A tryptophan on a short helix, just past a pair of prolines, marked the binding site on the target, gamma-glutamylaminecyclotransferase. A 64-residue minibinder was modelled against this surface. Every structure and binding outcome below came from computation and is at best a plausible estimate, with nothing measured.

Target sequence: MALVFVYGTLKRGQPNHKVLLDSANGSAAFRGRGRTAEPFPLVIAGEHNIPWLLHLPGRGHRVAGEIYRVDEQMLRFLDDFEGCPHMYQRTVVPVEVLTWEGEGSPGDRVQCFVYSTATSPPEWAHLPHHESYDAEGPHGLRYNPRENR

Starting binder: DKLFEKMVKVLKELLKERGYKADEYNKKQLAFMIFINKSFYLKEFKKRGFSGEEFEKFYKELKQ

Modelled complex:
Amino acid sequence: MALVFVYGTLKRGQPNHKVLLDSANGSAAFRGRGRTAEPFPLVIAGEHNIPWLLHLPGRGHRVAGEIYRVDEQMLRFLDDFEGCPHMYQRTVVPVEVLTWEGEGSPGDRVQCFVYSTATSPPEWAHLPHHESYDAEGPHGLRYNPRENR
Amino acid sequence: DKLFEKMVKVLKELLKERGYKADEYNKKQLAFMIFINKSFYLKEFKKRGFSGEEFEKFYKELKQ
Repeated sequence: MALVFVYGTLKRGQPNHKVLLDSANGSAAFRGRGRTAEPFPLVIAGEHNIPWLLHLPGRGHRVAGEIYRVDEQMLRFLDDFEGCPHMYQRTVVPVEVLTWEGEGSPGDRVQCFVYSTATSPPEWAHLPHHESYDAEGPHGLRYNPRENR
Repeated sequence: DKLFEKMVKVLKELLKERGYKADEYNKKQLAFMIFINKSFYLKEFKKRGFSGEEFEKFYKELKQ
């Protein structure tokens, strides 16, 4: 079992959350909400308006997201779903807990896998940096689902 | 590999036409750009006389 921090389309209420709920992909259990302990740029970029966490620690904001406990099957599925290692890379980052359903307390730091990219165009680091992602948020950049590509 | 380098040059030109400073991109960044818009780049390479098989081989080499 591993902890995964999700900040984009995999969050509850976002376009791809359903893949975490599909038992054919493995198991995932919601554990809490948190923010990255260090700032990262979270940008919406490309022709599909995908939310990207850029692997540039110290820039942008402490990004808000959700923490899930996943089994090995789900972790392998997510690696493939996130196009690792070419699109995203999975790394371990400290996440500060804001709300927690597990053994921790708010304010604790937990080590989570996160999917970020170091291979994106450098130009993307100059796009607006978001603290959190909502596909229907005020940025007006509509996510283009995988089904339509 | 002369074909690979030719295809790198084509890809960099396509990226520059789209506003990217692609001359400085490494192989991983080039692979990333194909991945996020693969059908577009496949189509552009076919317009320039490359086969789908040549494109898939090129893409695999970029990812290595």

The site included that tryptophan, Trp124, along with Trp52, Met87 and a loop carrying Glu47 and His48. Each mutant was built on the current lead, the best design up to that point, and compared with it.

## Mutant 1: position 29

The substitution p.Gln29Met replaced a glutamine in the binder's second helix that rested on the target's Thr119. Against the current lead, it likely tied on binding and was set aside. Methionine also reached the target's Ser120 and Pro121, a reminder that extra contact need not bring a predicted gain.

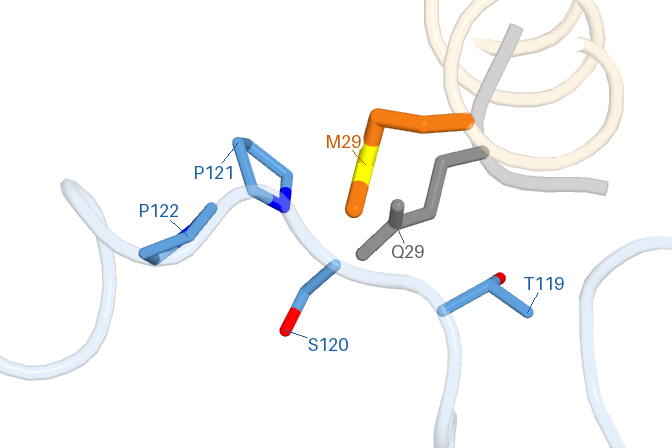
The p.Gln29Met site by target Thr119 to Pro122, with the old side chain gray, the new one orange and target residues blue. Throughout, dashed lines are the polar contacts of just the one model drawn; a bond that most other predictions lack is treated as absent in the text.

## Mutant 2: position 36

In the same helix, p.Ile36Lys changed a residue that lay against the target's Trp52, Met87 and Trp124 and hydrogen-bonded to its His48 through the backbone. With lysine present, predicted binding appeared greatly diminished. No reliable bound arrangement emerged, perhaps because a charge is costly to bury among nonpolar side chains.

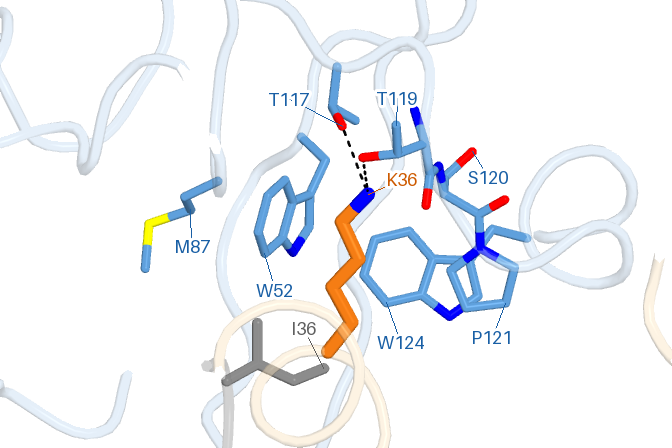
The p.Ile36Lys site with target Trp52, Met87 and Trp124.

## Mutant 3: positions 36 and 63

The pair p.Ile36Arg + p.Lys63Met altered that isoleucine and a fourth-helix lysine touching the target's His86. With the current lead as baseline, it sharply lowered predicted affinity, and the binder's placement became uncertain. Another positive charge at 36 was a plausible cause, although the two effects could not be separated.

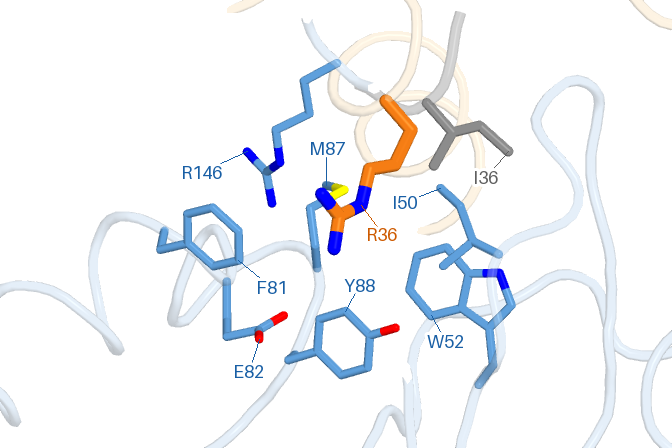
The p.Ile36Arg site with target Trp52, Phe81, Glu82 and Met87.

## Mutant 4: position 63

On its own, p.Lys63Leu replaced the lysine beside the target's His86. It was predicted to beat the current lead on binding and was carried forward. Leucine kept the same partner, so a compact, uncharged side chain may simply have suited the histidine ring better.

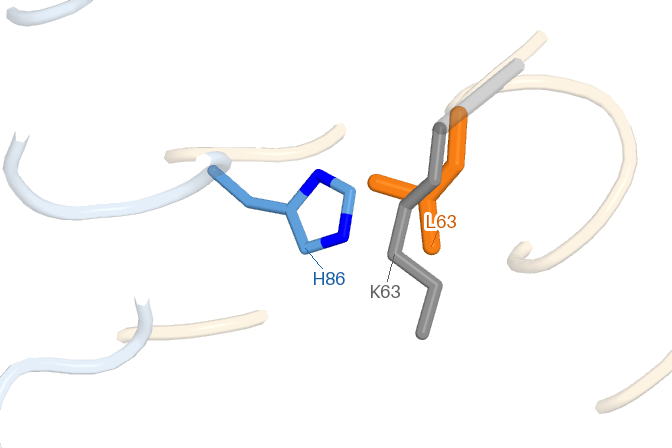
The p.Lys63Leu site with target His86.

## Mutant 5: positions 29 and 32

Both halves of p.Gln29Leu + p.Phe32Asp fell in the second helix. Gln29 now only grazed the target, whereas Phe32 nestled among the target's Trp52, Met87, Thr117, Thr119 to Pro121 and Trp124. In their presence, modelled binding appeared far weaker, with no dependable pose. Putting a carboxylate where the ring had been was the likelier culprit, though this was not isolated.

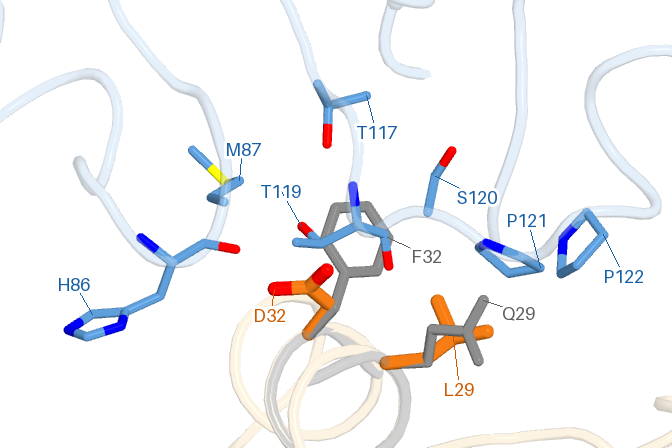
The p.Gln29Leu + p.Phe32Asp mutant laid onto the earlier pose, near target Met87 and Thr119 to Pro122.

## Mutant 6: position 32

The substitution p.Phe32Val changed only the ring that spanned the target's Trp52, Met87, Pro121 and Trp124. Predicted affinity fell far below baseline, and the complex could not be modelled with confidence. Valine is nonpolar but short, suggesting that this hollow needed filling and that hydrophobicity alone was insufficient.

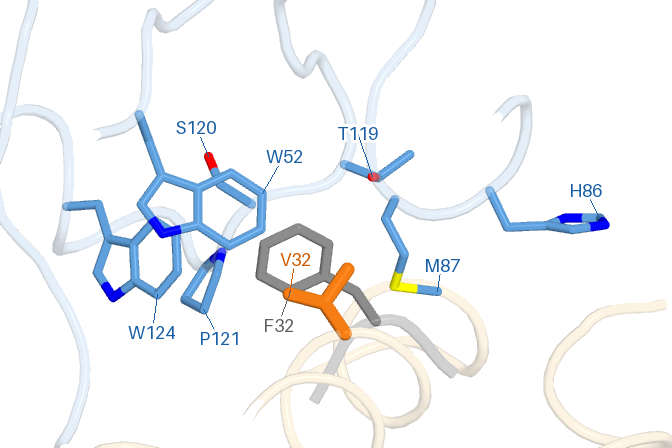
The p.Phe32Val site with target Trp52, Met87, Pro121 and Trp124.

## Mutant 7: positions 20 and 63

In p.Tyr20Glu + p.Leu63Lys, a loop tyrosine resting on the target's Pro121 became acidic, and the leucine on the target's His86 reverted. Against the current lead, the pair likely lost heavily on binding, leaving the pose unresolved. Beyond undoing an earlier gain, it removed a ring and may have brought repulsion from the target's Glu47 and Glu123.

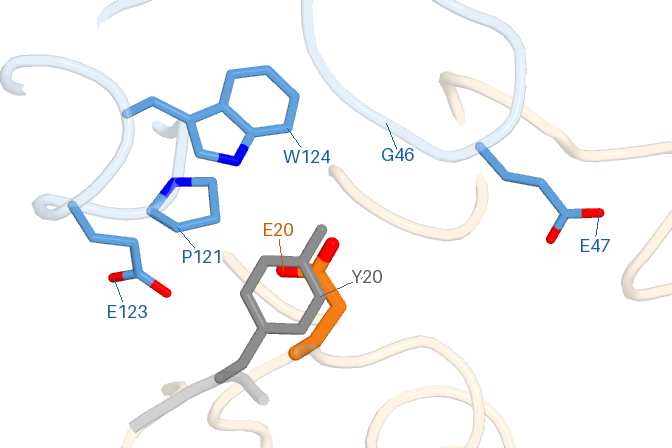
The p.Tyr20Glu site with target Glu47, Pro121, Glu123 and Trp124.

## Mutant 8: positions 37 and 42

The pair p.Asn37Asp + p.Leu42Lys changed a loop asparagine, then hydrogen-bonded to the target's His48, and a third-helix leucine with no consistent target contact. With both present, predicted binding appeared enhanced, and this became the current lead.

Asp37 kept the hydrogen bond and also pressed against His48, although it sat near the target's like-charged Glu47 and the binder's Ile36 lost its backbone bond. Lys42 made no lasting contact. Aspartate may have been a better partner for histidine, but neither substitution could be credited alone.

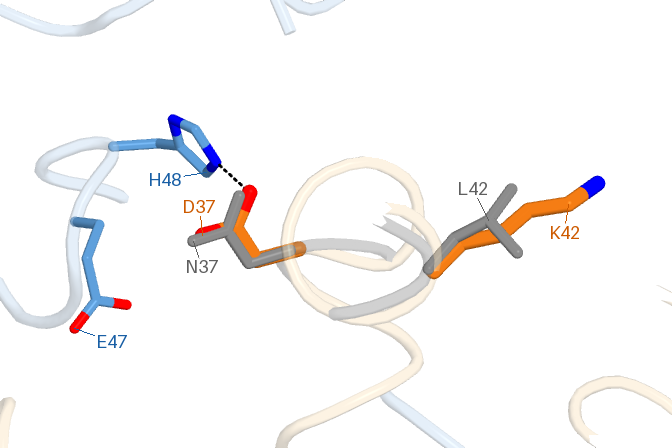
The p.Asn37Asp + p.Leu42Lys mutant with target Glu47 and His48.

## Mutant 9: position 32

With p.Phe32Ser, a small polar residue replaced the ring lying between the target's two tryptophans, Trp52 and Trp124. This lowered predicted affinity steeply from the new baseline, and no trustworthy pose was found. Like valine, serine presumably left too much space empty.

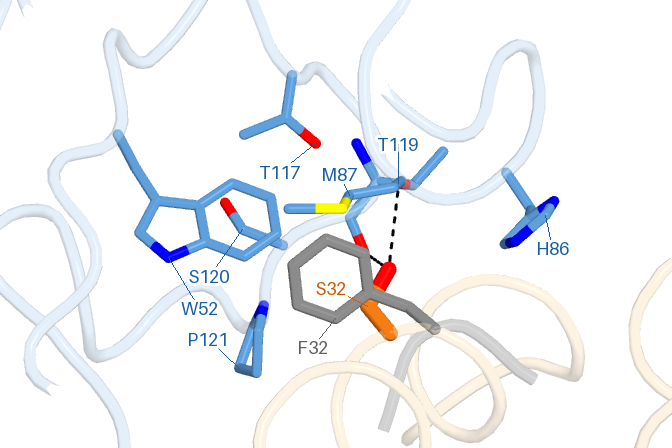
The p.Phe32Ser site with target Trp52, Met87 and Pro121.

## Mutant 10: position 14

The substitution p.Leu14Ile affected a first-helix residue with no stable contact to the target. It likely won on binding against the current lead and was retained. Isoleucine stayed off the interface too, but the binder's Gln29 gained the target's Pro122 and its Phe35 gained His86, while its Ile36 lost Trp124. Internal repacking was a possible cause, though the contacts offered no clear explanation.

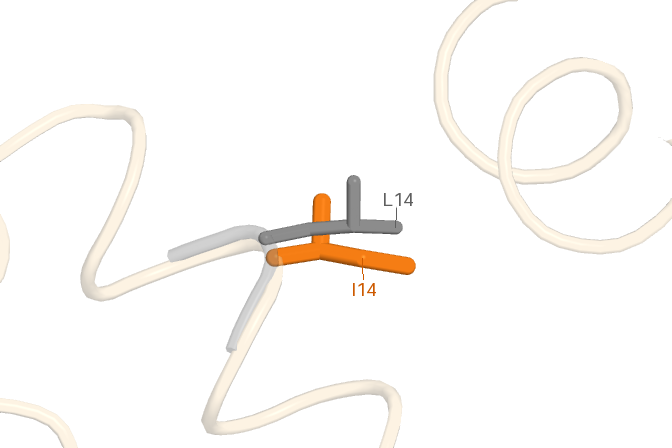
The p.Leu14Ile site, with no target residue close enough to draw.

## Mutant 11: position 32

In p.Phe32Thr, the ring touching the target's Trp52, Met87, Thr119 to Pro121 and Trp124 gave way to a branched alcohol. Computed binding appeared severely diminished. Threonine touched Trp52 and hydrogen-bonded to Thr119 but reached none of the rest, and the binder's Phe35 lost the target's His86. A hydrogen bond apparently could not repay the loss of broad packing.

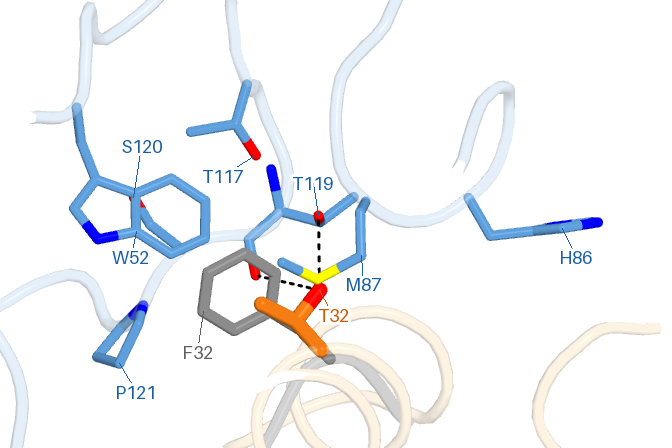
The p.Phe32Thr site with target Trp52, Met87 and Thr119.

## Mutant 12: position 35

The substitution p.Phe35Ile removed a second-helix ring covering the target's Gly83, His86 and Met87. It kept predicted affinity near baseline and was not adopted. Isoleucine held only Met87, while the binder's Ile36 regained the target's Trp124. The binder's Tyr20 and Asp37 both lost their approach to the target's Glu47, one favorable and one repulsive, so gains and losses may have cancelled.

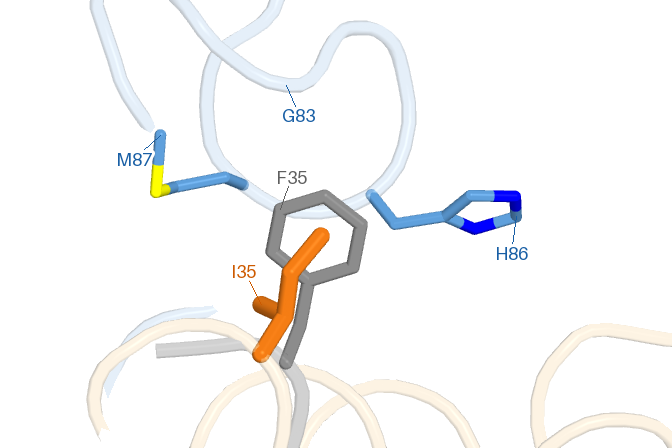
The p.Phe35Ile site with target Gly83, His86 and Met87.

## Mutant 13: position 39

In the third helix, p.Ser39Lys lengthened a residue that only brushed the target's Arg149. The mutant was predicted to outperform the current lead and took its place. Lysine hydrogen-bonded to the backbone of Arg149, so its reach probably mattered, letting its amine find an acceptor despite the arginine's positive side chain.

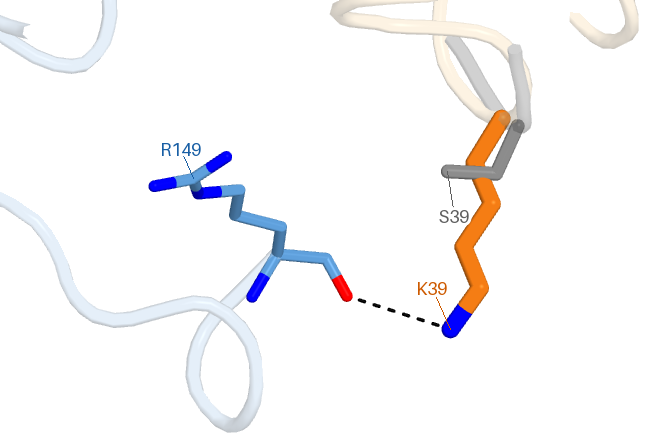
The p.Ser39Lys site with target Arg149.

## Mutant 14: position 18

The substitution p.Arg18Leu replaced a first-helix arginine that lay along the target's Glu47 and formed a salt bridge with it. With leucine present, predicted binding appeared diminished. Leucine found no steady partner, and the binder's Tyr20 lost the target's Glu47 and Trp124, although its Ile36 regained the latter. The salt bridge may have helped organize this edge of the interface.

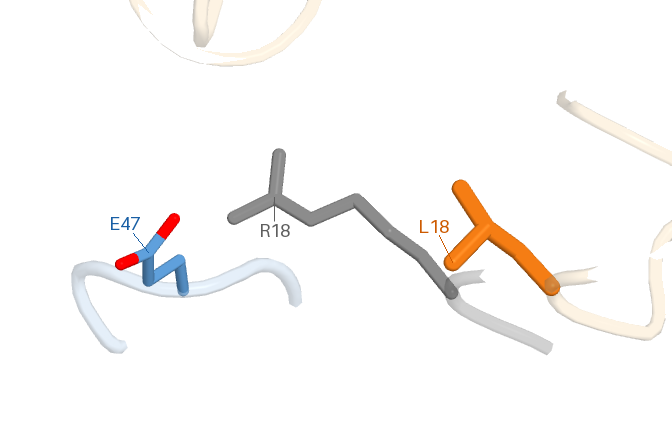
The p.Arg18Leu site with target Glu47.

## Mutant 15: positions 20 and 35

The pair p.Tyr20Phe + p.Phe35Asp altered two aromatics. Tyr20 hydrogen-bonded to the target's Glu47 and leaned on its Pro121 and Trp124, while Phe35 covered its Gly83, His86 and Met87. Predicted affinity dropped far below baseline, without a convincing pose. The missing hydroxyl, the new charge on a largely nonpolar patch, or both could have been responsible.

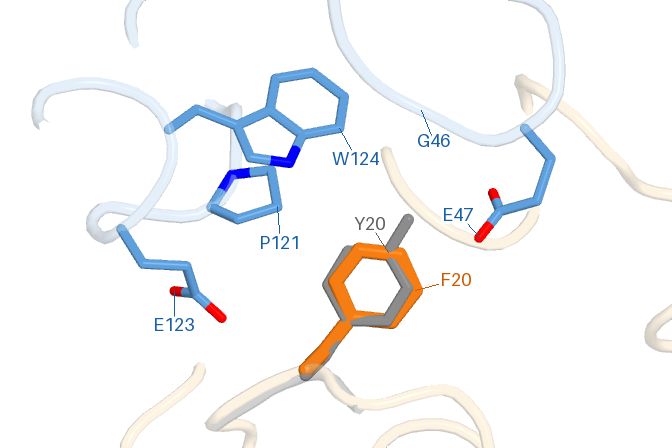
The p.Tyr20Phe site laid onto the earlier pose, with target Glu47, Pro121 and Trp124.

## Mutant 16: position 29

When p.Gln29Val was made, the glutamine touched the target's Thr119 and Pro122 and hydrogen-bonded to the backbone of its Ser120. The mutant likely tied on binding, so the current lead stood. Valine settled against the target's Ser120 and Pro121 instead, suggesting that modest packing could substitute for the polar contact.

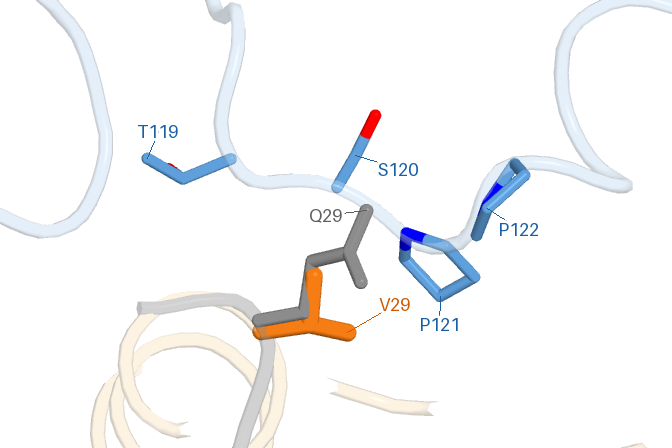
The p.Gln29Val site with target Thr119 to Pro122.

## Mutant 17: position 29

With p.Gln29Tyr, an aromatic ring replaced the same glutamine beside the target's Thr119, Ser120 and Pro122. Modelled binding appeared greatly reduced. Tyrosine touched those same residues, but the binder's Tyr20, Tyr25 and Phe35 lost the target's Trp124, Pro122 and His86, respectively. Where methionine and valine had fitted, a rigid, bulky ring may have levered its neighbors away.

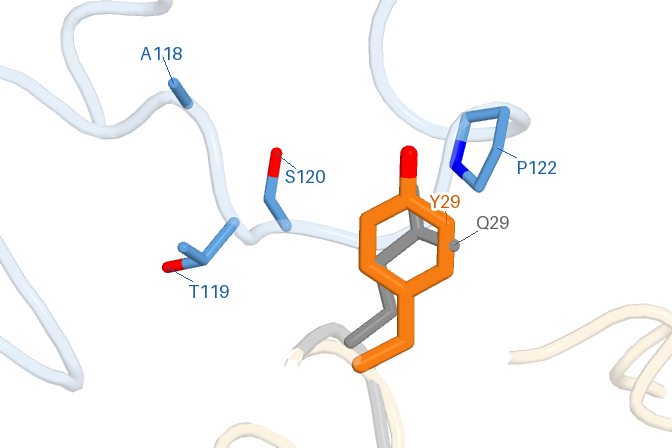
The p.Gln29Tyr site with target Ala118, Thr119, Ser120 and Pro122.

## Mutant 18: position 33

The substitution p.Met33Phe changed a second-helix methionine resting on the target's Pro121. Relative to the current lead, it lowered predicted affinity by a wide margin. Phenylalanine still touched Pro121, but the binder's Tyr20 lost the target's Glu47 and Trp124, hinting that the stiffer side chain crowded that tyrosine.

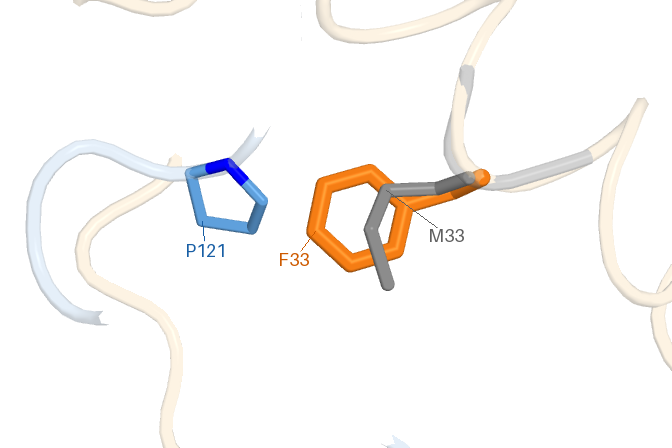
The p.Met33Phe site with target Pro121.

## The resulting design and its lessons

Mutant 13 was the best overall, carrying p.Leu14Ile + p.Asn37Asp + p.Ser39Lys + p.Leu42Lys + p.Lys63Leu. It was predicted to bind far better than the starting design, through a confidently modelled interface.

Final binder: DKLFEKMVKVLKEILKERGYKADEYNKKQLAFMIFIDKKFYKKEFKKRGFSGEEFEKFYKELLQ

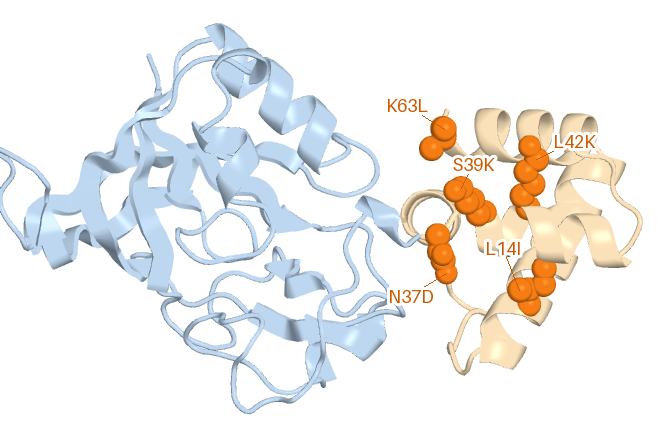
The whole final complex, with the target pale blue, the binder pale orange and the substituted side chains as orange spheres.

At the center, the predictions favored a large aromatic at binder position 32, filling the space among the target's Trp52, Met87, Pro121 and Trp124, with nonpolar Ile36 beside it. Position 35 accepted phenylalanine or isoleucine, position 33 preferred methionine to phenylalanine, and position 29 tolerated glutamine, methionine or valine.

Around the rim, they favored binder Arg18 paired with the target's Glu47, Lys39 reaching the backbone of its Arg149, and Leu63 against its His86. Ile14 helped without touching the target. Tyr20 and the Asp37 and Lys42 pair belonged to the best design, but were only tested in combinations.

The predictions argued against shrinking position 32, placing a positive charge at 36, removing the salt bridge at 18, or forcing rings into 29 and 33. Every gain came from outside the central helix, which the models favored leaving intact.